The target was a DUF295 domain-containing protein from Strongyloidea: MLSPIATVLLVVLVEWTTSSSSSCDPHLLELCPRCCAMLFSNYDCDIKEVLRLKVNGNGVLGAIWDDAPVAAIVRSGCLLELWDFRNQTGSHRSFGLDGYEIYQFDRYGFESVASSARCTCIK

The starting binder was a nanobody, numbered here sequentially along its chain: QVQLVESGGGLVQAGGSLRLSCAASGYTGSIKFVGWYRQAPGKERELVAGILISNGSTYYADSVKGRFTISRDNAKNTVYLQMNSLKPEDTAVYYCAALDRLRPGYLYWGQGTQVTVSS

Structure prediction before any mutation:
């Protein structure tokens, strides 16, 4: 006879694991096959508010997105670099090539800081 | 903490060669990528060559392909940039940078070494 406590713990663990959700999914990169990275102005990675950074494009972040990005999805094999000034100077952060694909910039002291970017893919 | 020290820069005639070294010290076991960047006066810092530590895959900027070779000596914790057929436009400060899995979001940087290619 299973104890009532063991049954409750199993149900809680299953519900916790099955009710866990993330709207930020690296498969969003399939919507832009030429993208090196996607920058978001929200932590839910809402594609209605995304800046697409292309492979082999210029490495300069557009002025509309100045101080806006809070999260990114970076394609495997690519390196996203961010700066707080528009001329790629000042504080600098690098995301990618470390086994992660999703980055929340508040964890790096870079929430709503970036004004320029460069994205480079290393096969 | 990881410390990076570049060496091997200097003055060289066009068509000549230099070999840059990037020696890593400290806790180096979680470094996943090492890159050579360069910055000429008035220009943005650019990645010119890089190597992934896990499988040895390399990257070269188009401006240096066929002339520059990145390589690694695991026993010495050192990454090299062999620069051949140097041109005046290769003149820059060259920086070694390392990406550490345990410090995501940041690169470790060396102090830089000057390379000057005279015509």
């Amino acid at each position: 006879m299973l104890s009532p406590i063991a049954t409750v713990l199993l149900v809680v663990l299953v519900e916790w694991t099955t009710s866990s959700s993330s709207s930020c999914d690296p498969h969003l990169l399939e919507l832009c096959p030429r993208c090196c990275a996607m920058l978001f102005s929200n932590y839910d990675c809402d594609i209605k508010e995304v800046l697409r950074l292309k492979v082999n494009g210029n490495g300069v972040l557009g002025a509309i997105w100045d101080d806006a990005p809070v999260a990114a999805i970076v394609r495997s094999g690519c390196l996203l670099e961010l700066w707080d000034f528009r001329n790629q100077t000042g504080s600098h952060r690098s995301f990618g090539l470390d086994g992660y694909e999703i980055y929340q910039f508040d964890r790096y002291g870079f929430e709503s800081v970036a004004s320029s970017a460069r994205c480079t893919c290393i096969k | 903490q990881v410390q990076l020290v570049e060496s091997g820069g200097g003055l060289v005639q066009a068509g000549g060669s230099l070999r840059l070294s990037c020696a890593a010290s400290g806790y180096t076991g979680s470094i996943k990528f090492v890159g050579w960047y360069r910055q000429a006066p008035g220009k943005e810092r650019e990645l010119v060559a890089g190597i992934l530590i896990s499988n040895g895959s390399t990257y070269y900027a188009d401006s240096v392909k066929g002339r520059f070779t990145i390589s690694r000596d695991n026993a010495k914790n050192t990454v090299y940039l062999q620069m051949n057929s140097l041109k005046p436009e290769d003149t820059a400060v060259y920086y070694c940078a390392a990406l550490d899995r345990l410090r995501p979001g940041y690169l470790y940087w060396g102090q830089g070494t000057q390379v000057t290619v005279s015509s």

Every structure and every change in binding described here was predicted by computation, and none was measured.

The first design made three mutations in the binder, p.Leu52Tyr/p.Tyr59Ser/p.Pro104Tyr, two in CDR2 and one in CDR3. What the old residues touched was unknown, since the starting nanobody could not be placed reliably on the target. Predicted binding was reduced, and the starting sequence remained the reference, the best design so far. The variant's placement was also uncertain, so no contact explained the loss.

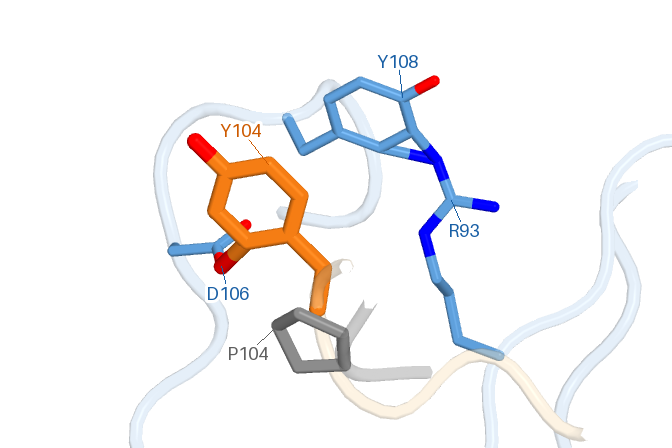
Binder p.Pro104Tyr is shown near target Arg93, Asp106 and Tyr108, with the old binder laid onto the new pose, the old side chain gray, the new one orange and target residues blue. Only one of the repeated predictions is pictured each time, with dashes for its possible hydrogen bonds; the text goes by what most predictions agree on, which may be fewer bonds.

Next came p.Pro104Asn alone, at the CDR3 proline whose partners were unknown. This was a predicted loss. With the polar amide there was still no dependable binding mode from which to read a cause.

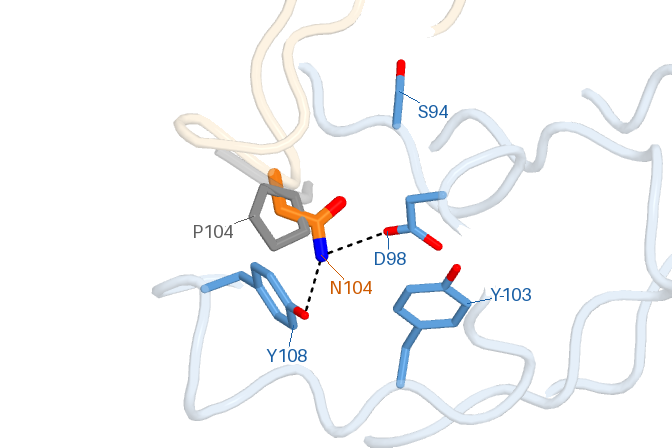
Binder p.Pro104Asn is shown with target Ser94, Asp98, Tyr103 and Tyr108.

The same proline was then replaced by a small, branched hydrophobic residue, p.Pro104Val. Predicted affinity rose, and this design became the reference. The nanobody now took a defined position, with Val104 against target Tyr100, Tyr103 and Tyr108. Those rings probably offered a nonpolar niche that suited valine better than a constrained proline or a polar asparagine.

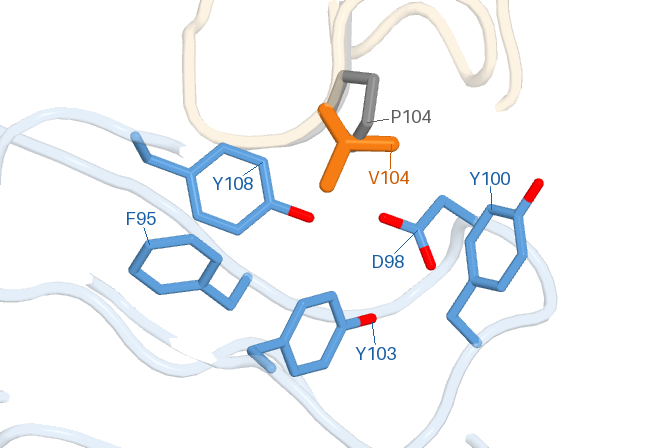
Binder p.Pro104Val is shown among target Phe95, Tyr100, Tyr103 and Tyr108.

On that background came p.Asn55Asp/p.Ser57Asn/p.Arg101Lys. In CDR2, Asn55 had no consistent partner and Ser57 hydrogen-bonded to the backbone of target Lys123, while Arg101 in CDR3 lay against target Asp98. The modelled interface improved, and all three mutations were carried forward. Asp55 formed a salt bridge with target Lys123, Asn57 only grazed target Ile122 and Lys123, and Lys101 stayed against target Asp98. The new charge pair may have outweighed the lost hydrogen bond, but no mutation was tested separately.

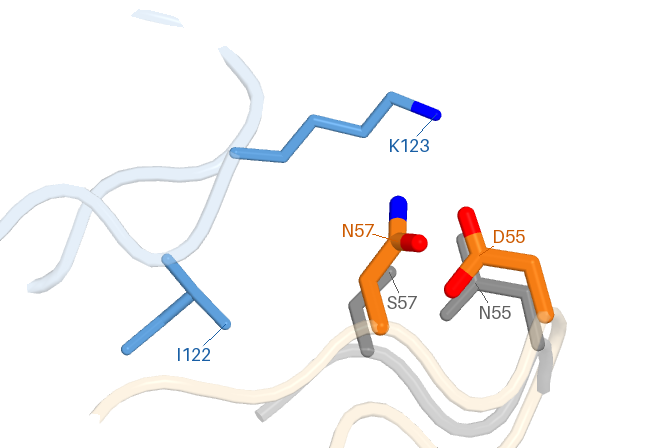
Binder p.Asn55Asp/p.Ser57Asn is shown beside target Ile122 and Lys123.

The next design was p.Tyr59His/p.Gly105Met/p.Tyr106Leu. Binder Tyr59 had rested on target Thr120 and Ile122. In CDR3, Gly105 had shared a backbone hydrogen bond with target Ser94, and Tyr106 had both leaned on and hydrogen-bonded to target Arg93. Predicted affinity fell sharply, and the binder's position became uncertain. Removing two tyrosines or crowding the target strand with a methionine could each have contributed.

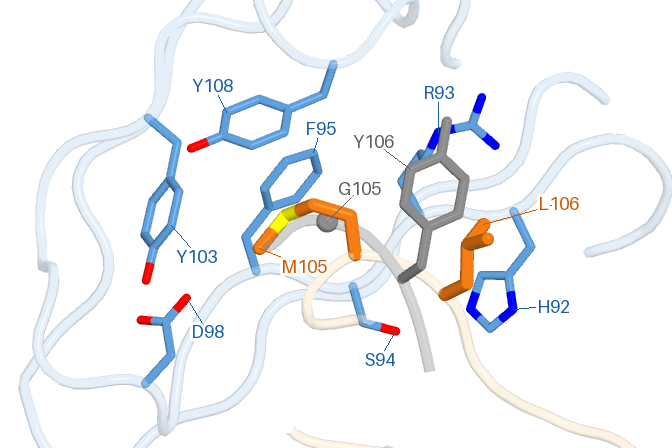
Binder p.Gly105Met/p.Tyr106Leu is shown along target His92, Arg93, Ser94 and Phe95.

With p.Tyr59Leu, only the ring lying over target Thr120 and Ile122 was changed. The result was a large predicted loss, with no trustworthy placement left. Hydrophobicity alone seemed insufficient here, perhaps because branched leucine could not reproduce a flat aromatic face.

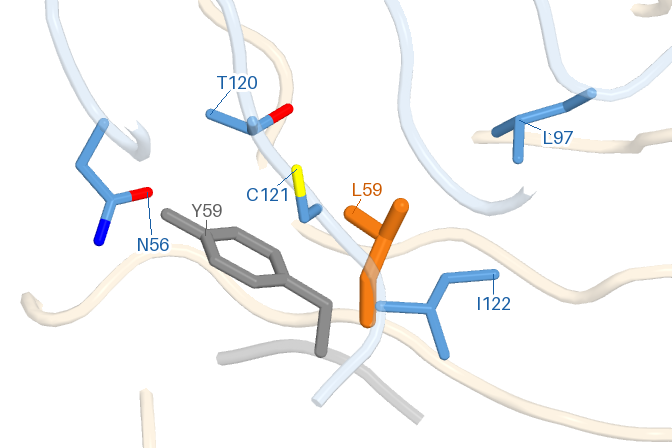
Binder p.Tyr59Leu is shown near target Asn56, Thr120 and Ile122.

Back in CDR3, p.Val104Ile added one carbon to the side chain that met target Tyr100, Tyr103 and Tyr108. Predicted binding was essentially unchanged, and the reference kept valine. Isoleucine touched the same tyrosines, suggesting that either of these similarly branched residues could fill the site.

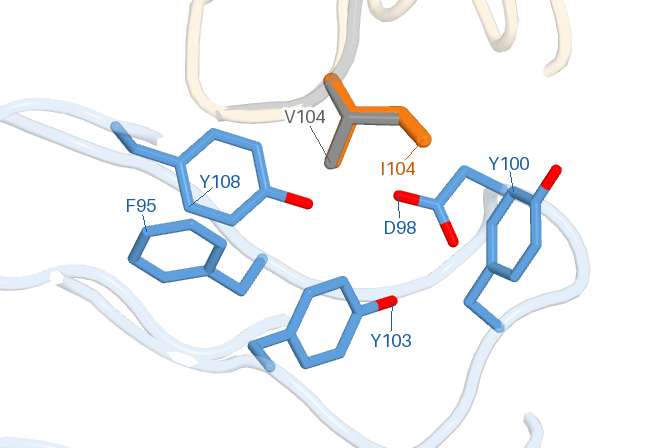
Binder p.Val104Ile is shown among target Tyr100, Tyr103 and Tyr108.

In CDR1, p.Phe33Tyr put a hydroxyl on a ring that sat against target Leu97 and Ile122. The modelled interface deteriorated. Tyr33 kept both contacts and also reached target Leu79, but the binder's framework Tyr37 lost its hydrogen bond to target Glu81. Fitting a polar group among those aliphatic side chains may have shifted the binder, so that a local contact came at a cost elsewhere.

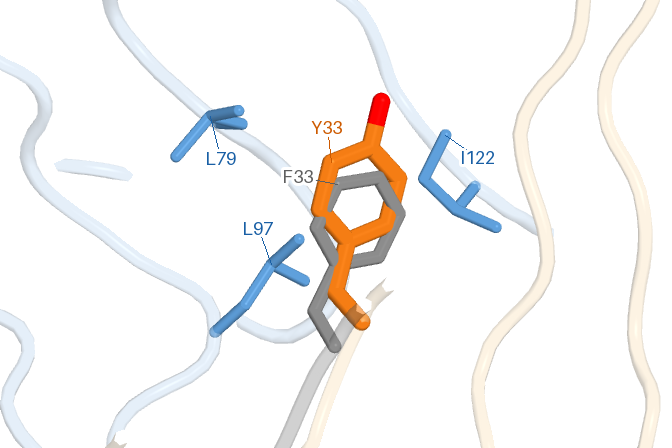
Binder p.Phe33Tyr is shown with target Leu79, Leu97 and Ile122.

Three CDR3 positions changed together in p.Val104Pro/p.Gly105Ser/p.Leu107Lys. Val104 had occupied the target's tyrosine cluster, while Gly105 had hydrogen-bonded to target Ser94 and Leu107 had rested against it. Predicted binding was greatly reduced, and the contacts could no longer be assigned. Restoring proline undid an earlier gain, a plausible cause, although the other two mutations may also have disturbed the fit along the target strand.

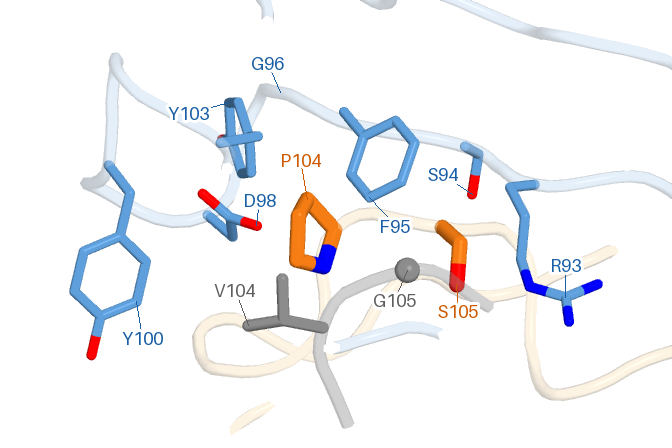
Binder p.Val104Pro/p.Gly105Ser is shown near target Ser94, Tyr100 and Tyr103, with the variant laid onto the earlier design's pose.

Then p.Leu52Gly removed the CDR2 side chain that spanned target Leu97 and Ile122. This mutation was expected to hurt badly, and it left the binding mode unresolved. Glycine presumably left that hydrophobic patch partly uncovered, and it may also have loosened the loop.

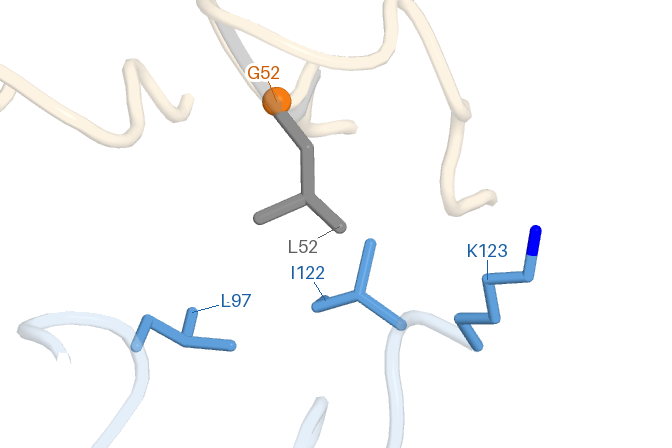
Binder p.Leu52Gly is shown near target Leu97, Ile122 and Lys123, with the variant laid onto the earlier design's pose.

The mutation p.Val104Asn placed an amide where valine had met target Tyr100, Tyr103 and Tyr108. Predicted affinity fell steeply. As with the earlier asparagine here, no reliable arrangement emerged. Because asparagine is close to valine in size, polarity or shape was a likelier problem than bulk.

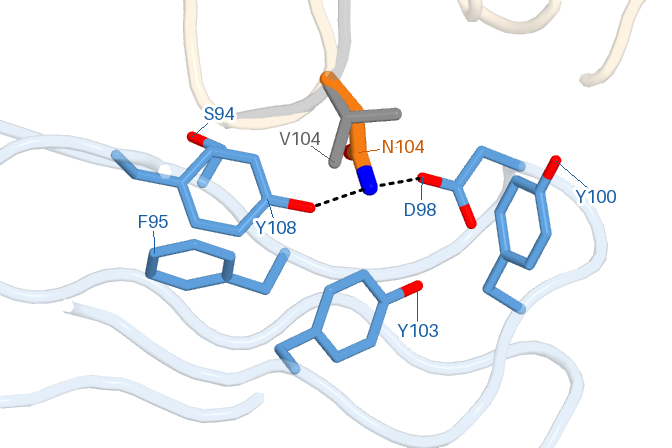
Binder p.Val104Asn is shown with target Asp98, Tyr100, Tyr103 and Tyr108.

In p.Tyr59Ala, the binder side chain covering target Thr120 and Ile122 became a methyl group. Another large predicted loss followed, and the complex was poorly defined. Alanine was probably too short to reach the surface that tyrosine had covered.

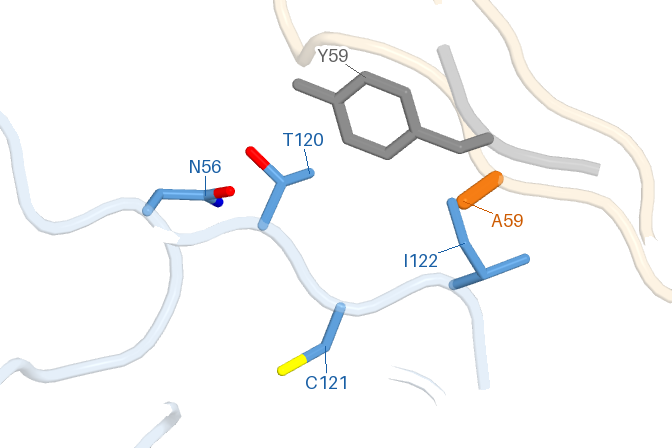
Binder p.Tyr59Ala is shown near target Thr120, Cys121 and Ile122.

The design p.Leu99Phe introduced a ring at a CDR3 position that touched Leu97 and Asp98 in a target loop. The modelled interface deteriorated severely, leaving the new ring's partners uncertain. There may have been too little room for a larger, stiffer side chain, although a single substitution could not establish that.

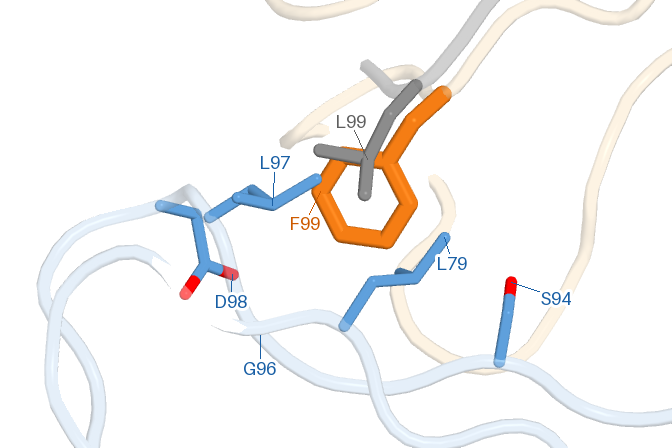
Binder p.Leu99Phe is shown beside target Gly96, Leu97 and Asp98.

With p.Tyr59Phe, the binder residue over target Thr120 and Ile122 kept its ring without the hydroxyl. Predicted binding was reduced, though less than with leucine or alanine. Phe59 still met both target residues, which suggested that the ring did much of the work. The contacts did not explain why the hydroxyl mattered.

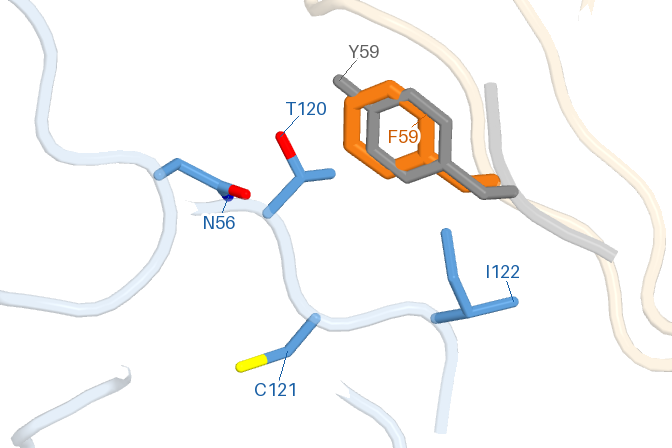
Binder p.Tyr59Phe is shown with target Asn56, Thr120 and Ile122.

In CDR1, p.Lys32Asn replaced a long, charged side chain that only brushed target Leu97. Predicted affinity rose sharply, and this design became the reference. Asn32 made a hydrogen bond to the backbone of target Leu97. The short, neutral amide probably secured a loop that binder Phe33, Leu52 and Leu99 already touched, while removing a charge from beside a hydrophobic patch.

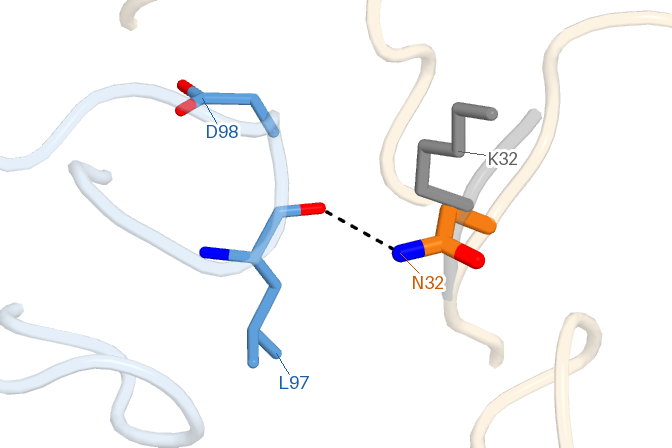
Binder p.Lys32Asn is shown beside target Leu97 and Asp98.

From that reference came p.Val104Phe, at a valine now touching target Asp98 as well as Tyr100, Tyr103 and Tyr108. The predicted loss was large, and the binder could not be positioned with confidence. Aromatic surroundings did not necessarily call for another ring: a site that accepted valine and isoleucine was probably too tight for phenylalanine.

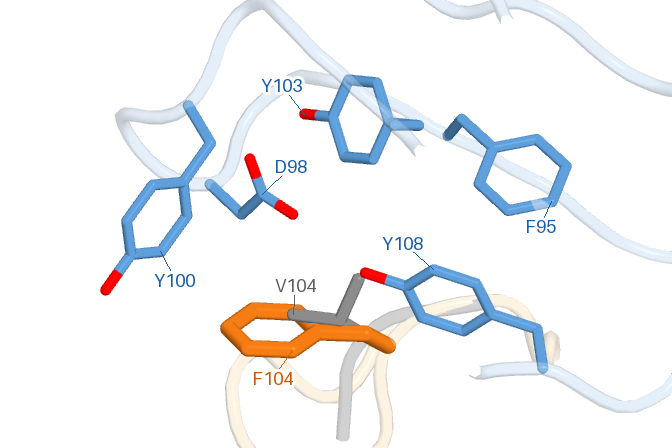
Binder p.Val104Phe is shown among target Asp98, Tyr100, Tyr103 and Tyr108.

The mutation p.Leu52Ala shortened the CDR2 leucine that lay against target Leu97, Ile122 and Lys123. Predicted binding was strongly reduced. Ala52 made only glancing contact with target Ile122, and the salt bridge from binder Asp55 to target Lys123 disappeared. Together with the glycine result, this suggested that leucine both covered the hydrophobic patch and helped hold the neighbouring charge pair in place.

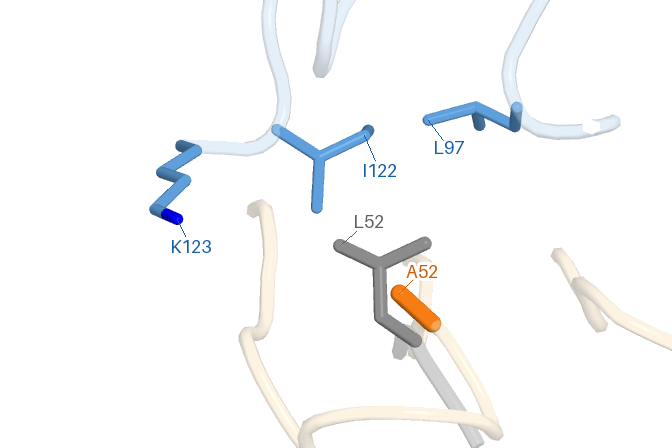
Binder p.Leu52Ala is shown with target Leu97, Ile122 and Lys123.

The best design overall carried p.Lys32Asn/p.Asn55Asp/p.Ser57Asn/p.Arg101Lys/p.Pro104Val. It was a large predicted gain over the start, with an interface modelled at moderate confidence.

Its sequence was: QVQLVESGGGLVQAGGSLRLSCAASGYTGSINFVGWYRQAPGKERELVAGILISDGNTYYADSVKGRFTISRDNAKNTVYLQMNSLKPEDTAVYYCAALDKLRVGYLYWGQGTQVTVSS

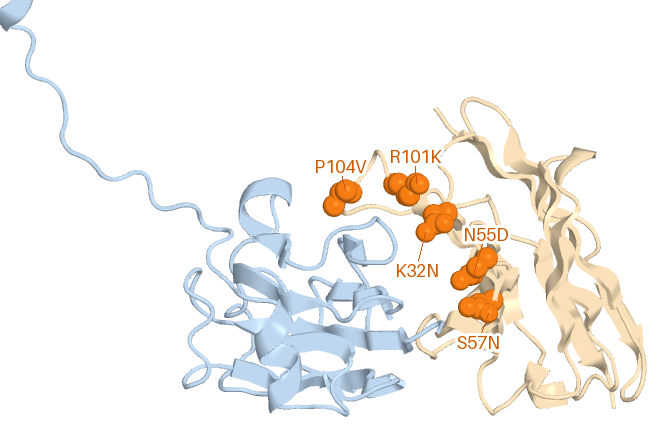
The whole final complex is shown with the target pale blue, the binder pale orange and the side chains that differ from the start as orange spheres.

The predictions favored a binder that covered two nonpolar areas and placed polar partners around them. At target Tyr100, Tyr103 and Tyr108, they favored a compact, branched hydrophobic residue, valine or isoleucine, at binder position 104. Across target Leu97, Thr120 and Ile122, they favored leucines at binder positions 52 and 99, phenylalanine at 33 and tyrosine at 59. Binder Asn32 supplied a short amide for the backbone of target Leu97, and Asp55 supplied an acid for target Lys123, although that mutation's benefit was seen only in combination.

Along the target strand from His92 to Ser94, the model retained binder Gly105, Tyr106 and Leu107, which were only ever changed in groups. The binder's framework added contacts that were never tested by mutation: Tyr37 with target Glu81, Glu44 with target Asn87 and Gln88, and Leu47 with target Thr120.

The binder changes that the predictions disfavored were proline, asparagine or a bulky ring at 104, a truncated side chain at 52, phenylalanine at 99, a hydroxyl on the ring at 33, and loss of either the ring or the hydroxyl at 59.